# Editing a minibinder against glucosamine 6-phosphate N-acetyltransferase

The target, glucosamine 6-phosphate N-acetyltransferase from Rhabditomorpha: MPLLQPHVESILKSAGSSGKSLFDASVLTSEVLGNVPEGLAVRPLHIADFDKGYLDLLSQLTTVGPVTREQFNERFLVMQHTQPTAYYVVVIEDESSQKVVGSATLVIEWKFIHSASCRGRVEDVVIDANMRGKKLGALLNRILVALAKNIGGFLKLL

The starting minibinder, 88 residues long: DNTVPTDDVLDALAYKGPKIDLDLPKGIASIEFEYKGREFMLQASTEAILSDEMDFENDLKLYYVDEGEISAKEAARIIREIIADHNQ

Folding the sequences together gives this model.
């Protein structure tokens, strides 16, 4: 009996089409995104990105190994439902090919030390080899630093 | 002068697998990386990282991890060399 499967489907269904994104896309404001090159879209990782070459892109960075759709979906769900939000995987989609051509991750680490501080890490930056020379690495780094700055500003208001 | 284009810095360092470590409440970014056998740490405010240009006098600092802060002039020279190597 695949008891785990019904729970996974229930969670994915509650996230529905509005939950296709790893995190709430509204945090990627125009100020955070800045000037995105024409023909490219910067957005949260989508569950459908398994079919848009996401894992092939990551393999240009490091070893990925065989990852099934079920494994991808389960990891996506774990990250998506972590509270408070701690995983901001952002991708660049090439609108002409509808493939993912860039990715970077911001991870948030909540701490008790240093007066209940909060750390961010920008990591796993990869740009498809055929997209080099367009400063897309800088674009992703800037966007995630801008997002992190906004998260830090929100924390100071609390 | 000791300024560098921010996007060139961020792009050159992105492809070496560095991590940007962020203190979110303080708005401070730190990037550790290796170059020509030496370990460095670049530190700047998040505001500086989001600007068009960064000035090693006012906006960012470069350190040898083992030895400490590098002068603004030498830091600019090193970072420009890294950018040039990346753009070849």

The site combines a target strand, Cys118 to Val122, with a target helix carrying Gly137, Ala138, Val145 and Lys149. The binder's second strand pairs with the target strand, its first helix sits near the start of the target helix, and its second helix lies farther along. Each candidate is compared with the reference, the best design so far. However reasonable they look, all structures and binding effects here are computed, not measured.

## G27E

Q: What happens when Gly27, in the binder's third strand, becomes glutamate?

A: G27E comes out ahead in the prediction and becomes the reference. Glycine makes no lasting contact, whereas Glu27 forms salt bridges with target Lys149 and Lys156. Pairing with these positive charges probably outweighs a contact lost between binder Asp11 and target Ala138.

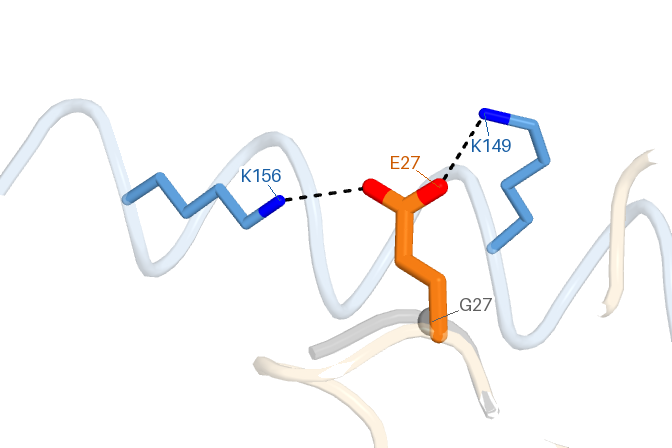
G27E, with the old residue in gray, the new in orange, and target Lys149 and Lys156 in blue. In every panel, a dashed line is a polar contact in that particular model; the discussion ignores those that don't recur across predictions.

## P25G

Q: Suppose the binder's rigid loop residue Pro25 becomes flexible glycine. What follows?

A: The predicted effect of P25G is neutral, so proline stays. Packing against target Ser117 disappears, as does that of binder Ile20 against target Val145. The hydrogen bond to target Lys156 survives, since it comes from the binder's backbone.

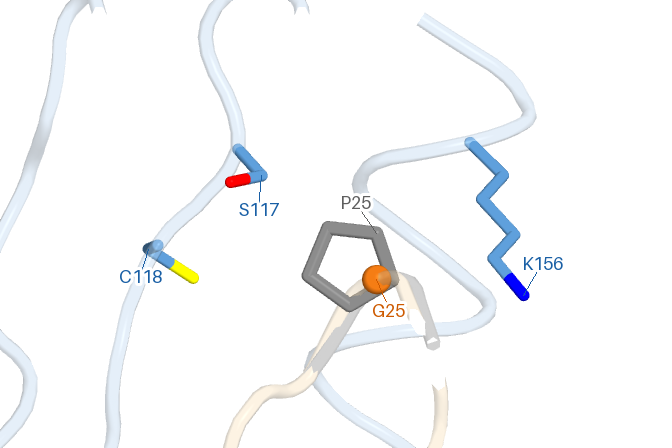
P25G beside target Ser117, Cys118 and Lys156.

## L50I

Q: How does isoleucine compare with its isomer Leu50 in the binder's second helix?

A: L50I underperforms in silico and is dropped. Isoleucine still meets target Arg142, Val145 and Ala146 and adds Lys149, while binder Lys19 gains a salt bridge to target Glu123. However, the binder's first helix loses hydrogen bonds to target Gly137, Ala138 and Asn141. Branching nearer the backbone may shift how the binder sits.

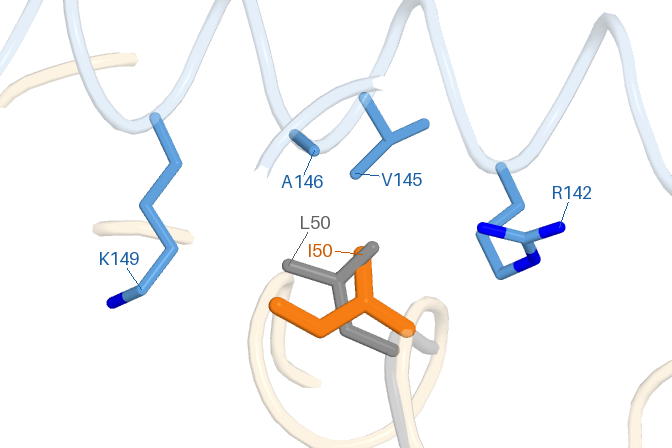
L50I with target Arg142, Val145, Ala146 and Lys149.

## Y15H

Q: What about histidine for Tyr15 in the binder's first helix?

A: Y15H is predicted to diminish binding, so tyrosine remains. Tyrosine touches target Ile127 and Arg132, but histidine reaches only Arg132. The smaller, more polar ring probably covers less hydrophobic surface.

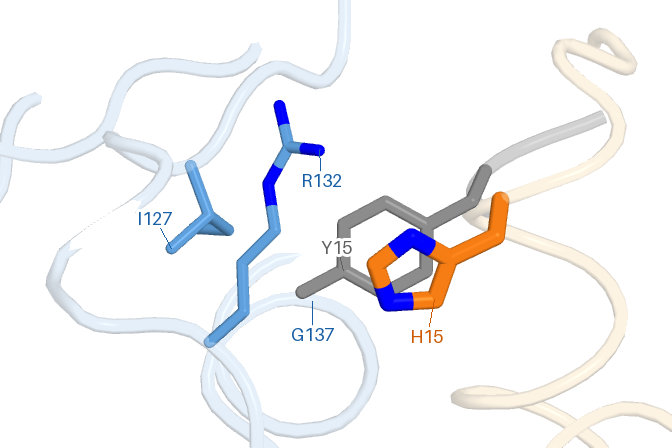
Y15H near target Ile127, Arg132 and Gly137.

## T46F

Q: Thr46, in the binder's second helix, becomes phenylalanine. What would you expect?

A: T46F outperforms the reference in silico by a wide margin and is carried forward with G27E. Threonine contacts only target Val145, while the ring spreads across Val145, Ala148 and Lys149, apparently filling a hydrophobic patch. Binder Leu22, Asp23 and Leu24 also gain packing against target Val122, Arg119 and Ile151, respectively, although binder Lys19 and Ile20 lose some.

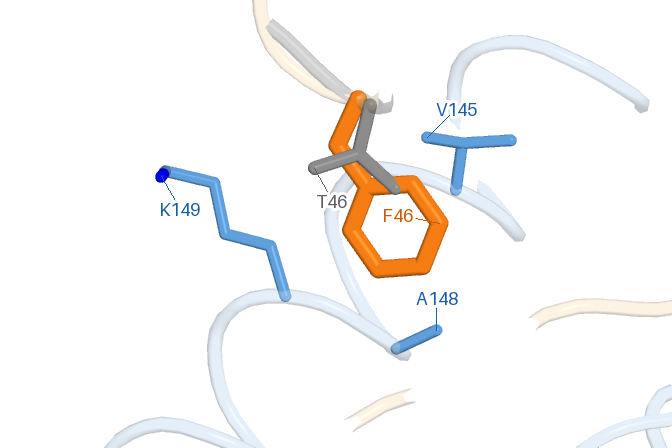
T46F against target Val145, Ala148 and Lys149.

## D7S

Q: What does uncharged serine do in place of Asp7 in the binder's first helix?

A: D7S comes out level in the prediction and is not kept. A hydrogen bond to target Lys135 replaces packing against target Ala138, seemingly an even trade.

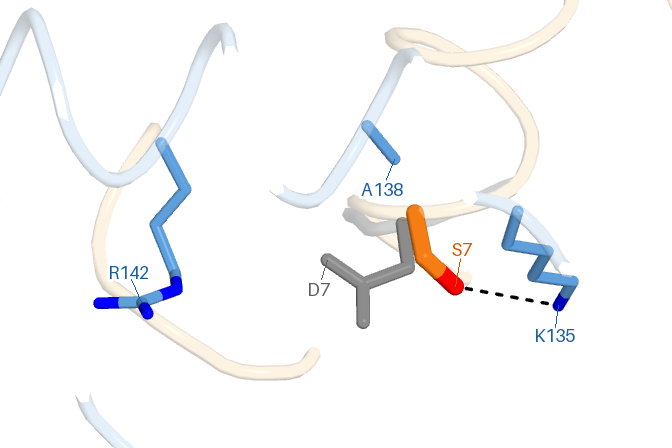
D7S with target Lys135, Ala138 and Arg142.

## D21E

Q: And if Asp21, in the binder's second strand, lengthens to glutamate?

A: D21E leaves predicted binding about the same, and the reference stands. Glu21 retains the salt bridge to target Arg119 and adds packing there, but binder Asp23 loses both interactions with that arginine. The two acids may be competing for one partner.

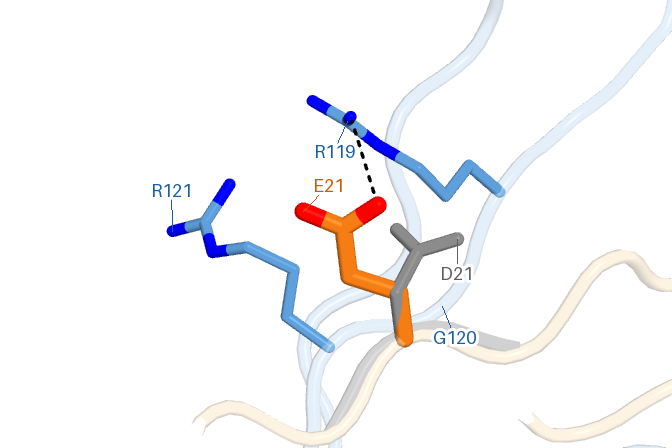
D21E alongside target Arg119, Gly120 and Arg121.

## L22Y

Q: On the same binder strand, how does tyrosine fare in place of Leu22?

A: L22Y roughly ties in silico, so leucine stays. Both residues form a backbone hydrogen bond with target Gly120 and touch Gly120, Val122 and Val145. Tyrosine also reaches target Leu106, Leu144 and Ala148, while binder Asp23 loses packing against target Arg119. The contacts do not readily explain why the wider reach earns nothing.

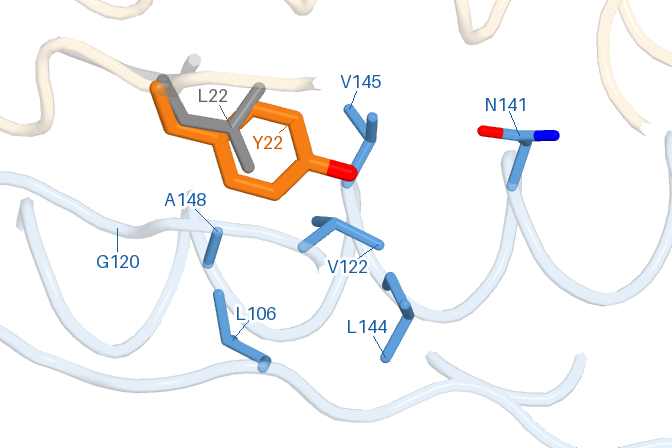
L22Y among target Leu106, Gly120, Val122, Leu144, Val145 and Ala148.

## D11W

Q: What comes of turning Asp11, in the binder's first helix, into tryptophan?

A: The predicted effect of D11W is negative, and it is set aside. Aspartate rests against target Lys135 and hydrogen-bonds to the backbone of Gly137 and Ala138, probably capping the exposed amides where that helix begins. Tryptophan gives this up to lie against target Gly133 and Lys134. Nearby, binder Ala14 leaves target Gly137, and new contacts from binder Asp8 and Tyr15 apparently fail to compensate.

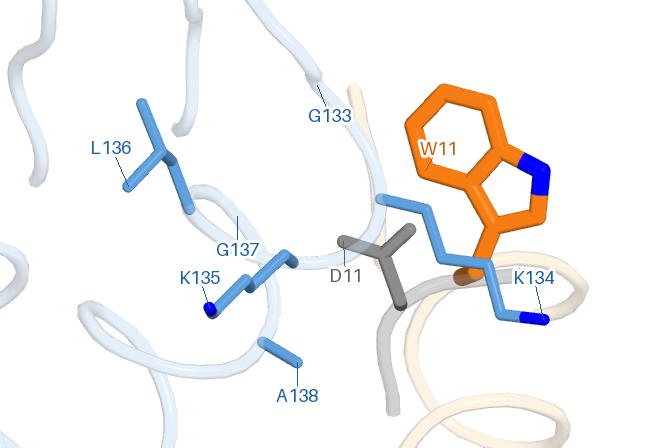
D11W with the target stretch from Gly133 to Ala138.

## P25F

Q: Back in the binder's loop, what if Pro25 becomes phenylalanine?

A: P25F makes little predicted difference and is not adopted. The backbone still bonds to target Lys156, and the ring adds packing against target Cys118, Leu155 and Lys156. Extra contact alone does not guarantee a gain.

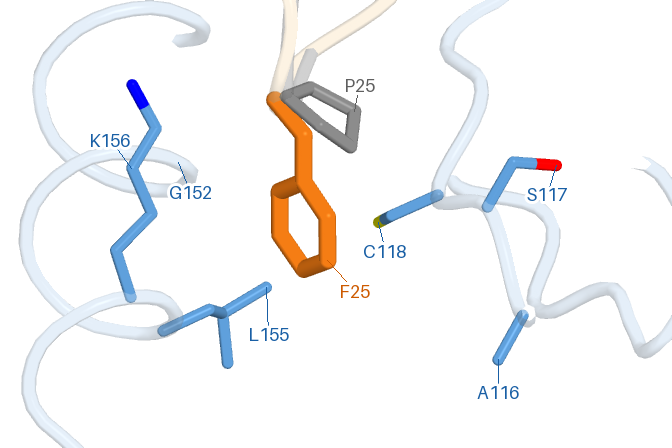
P25F near target Cys118, Leu155 and Lys156.

## D11Y

Q: How does a candidate with tyrosine in place of binder Asp11 compare?

A: D11Y comes out far behind in the prediction, so aspartate stays. Tyrosine still touches target Lys135 but loses the hydrogen bonds to Gly137 and Ala138. As with tryptophan, binder Ala14 and Leu22 part from target Gly137 and Val145, respectively. Both results point to the helix cap, though the contacts leave it uncertain why tyrosine costs more.

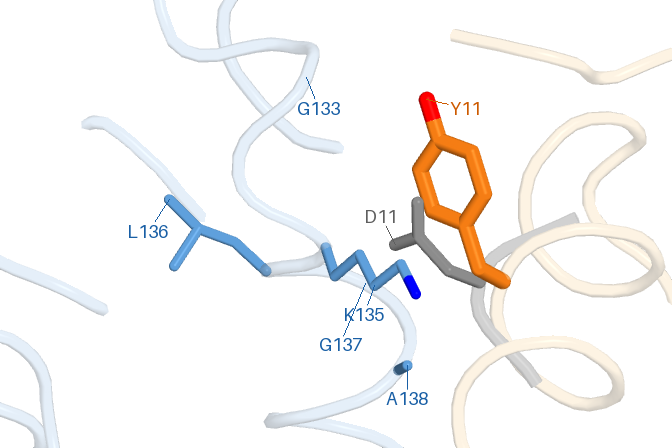
D11Y beside target Lys135, Gly137 and Ala138.

## P25D

Q: What does a negative charge do in the binder's loop, with aspartate replacing Pro25?

A: P25D performs on a par with the reference in silico, and proline is retained. Aspartate keeps the backbone bond to target Lys156, touches target Ser117 and hydrogen-bonds to the backbone of target Cys118. With glycine, phenylalanine and aspartate all neutral, the side chain here seems to matter little.

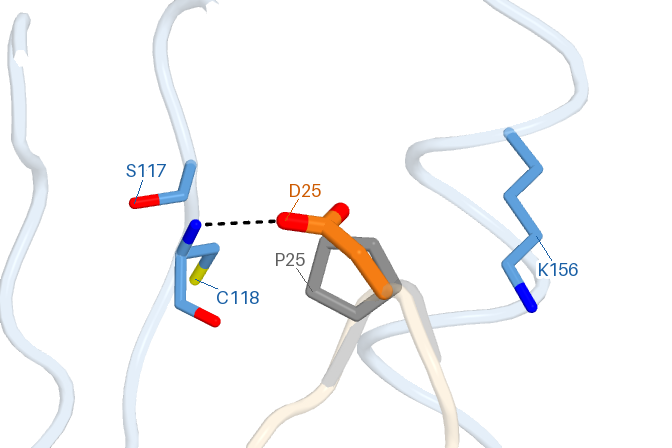
P25D with target Ser117, Cys118 and Lys156.

## I49W

Q: Ile49, in the binder's second helix, becomes tryptophan. Which way does it go?

A: I49W underperforms in silico and is discarded. Either side chain contacts just target Val145, so the contacts offer no clear cause. The bulky ring may simply fit less comfortably.

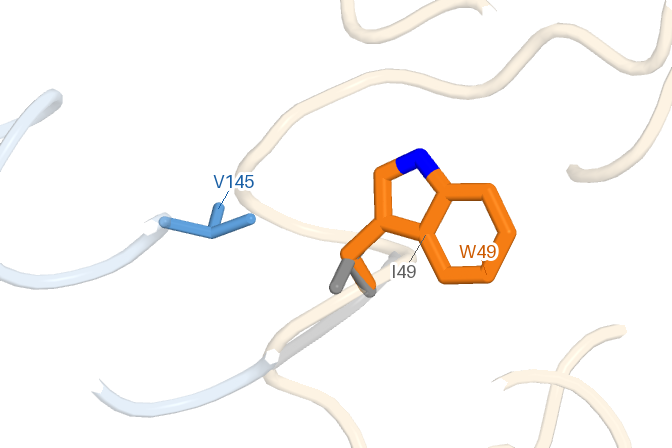
I49W next to target Val145.

## L10V

Q: What is the effect of valine in place of Leu10 in the binder's first helix?

A: L10V is predicted to diminish binding, leaving the reference unchanged. Valine keeps the contact with target Ala138 and even adds Asn141, which does not account for the result. Its weaker preference for helices is one possible reason.

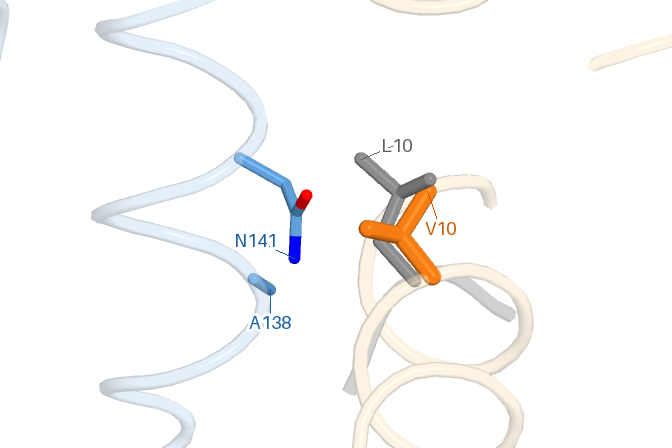
L10V facing target Ala138 and Asn141.

## F46L

Q: What if the binder's aromatic Phe46 becomes aliphatic leucine?

A: The predicted effect of F46L is strongly negative, so phenylalanine stays. Leucine holds target Val145 and Lys149 but misses Ala148. Binder Leu22 also loses target Val122 and Val145, and binder Leu24 loses target Ile151, though binder Ile20 and Glu27 gain packing. Since threonine also trails far behind, the ring's breadth probably helps seat the neighbouring leucines.

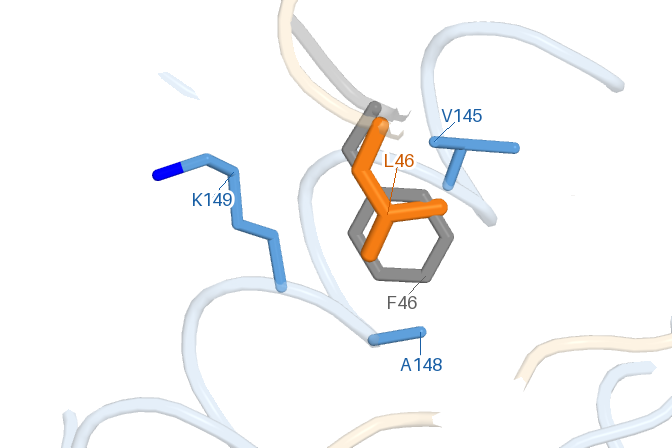
F46L with target Val145, Ala148 and Lys149.

## L50V

Q: How does the binder respond when Leu50 becomes valine?

A: L50V comes out behind in the prediction and is not kept. The shorter side chain touches target Arg142 and Ala146 but no longer Val145. Isoleucine keeps that contact and still trails, so the branching near the backbone that both share may matter as well as reach.

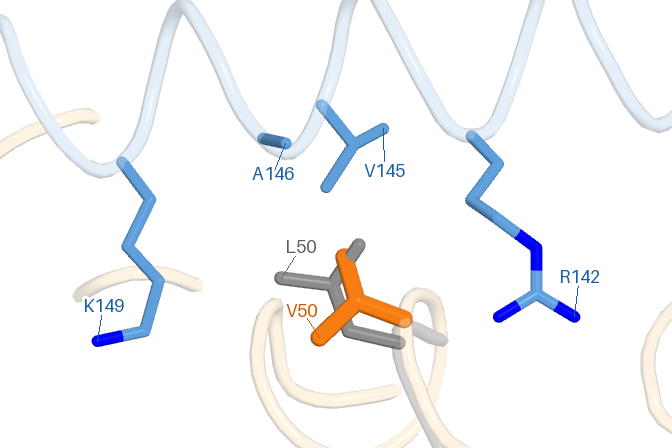
L50V beside target Arg142, Val145, Ala146 and Lys149.

## Y35F

Q: What happens when Tyr35, in the binder's third strand, becomes phenylalanine?

A: Y35F has a neutral predicted effect, and the reference holds. Neither residue is in sustained contact with the target, so the hydroxyl probably has no role at the interface.

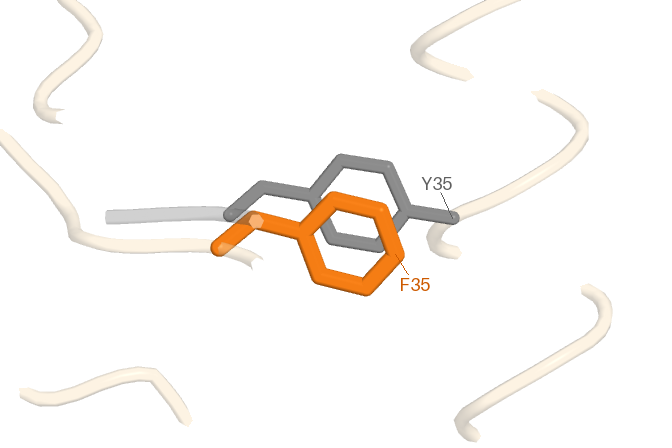
Y35F, with no target residue near enough to draw.

## The resulting design

The best design overall is G27E+T46F, which comes out far ahead of the start in the prediction and has a confidently modelled interface.

Its sequence: DNTVPTDDVLDALAYKGPKIDLDLPKEIASIEFEYKGREFMLQASFEAILSDEMDFENDLKLYYVDEGEISAKEAARIIREIIADHNQ

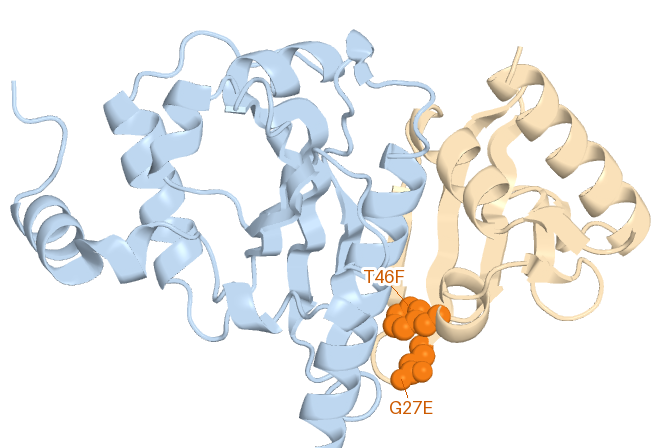
The final complex, with the target in pale blue, the binder in pale orange and the G27E+T46F side chains as orange spheres.

## What this target wants from a binder

The predictions favor a binder whose Ile20, Leu22 and Leu24 pair through the backbone with target Val122, Gly120 and Cys118, with acidic side chains beside target Arg119. Along the target helix, they favor phenylalanine at binder position 46 over target Val145, Ala148 and Lys149, supported by binder Ile49 and Leu50. They also favor a binder acid near each end of that helix: Asp11 for the backbone of target Gly137 and Ala138, and Glu27 for target Lys149 and Lys156.

On the binder, the predictions argue against large aromatics at position 11, threonine or leucine at 46, tryptophan at 49, histidine for Tyr15, valine for Leu10, and valine or isoleucine for Leu50. Binder positions 7, 21, 22, 25 and 35 tolerate the edits tried without predicted gain, even where those edits add contacts.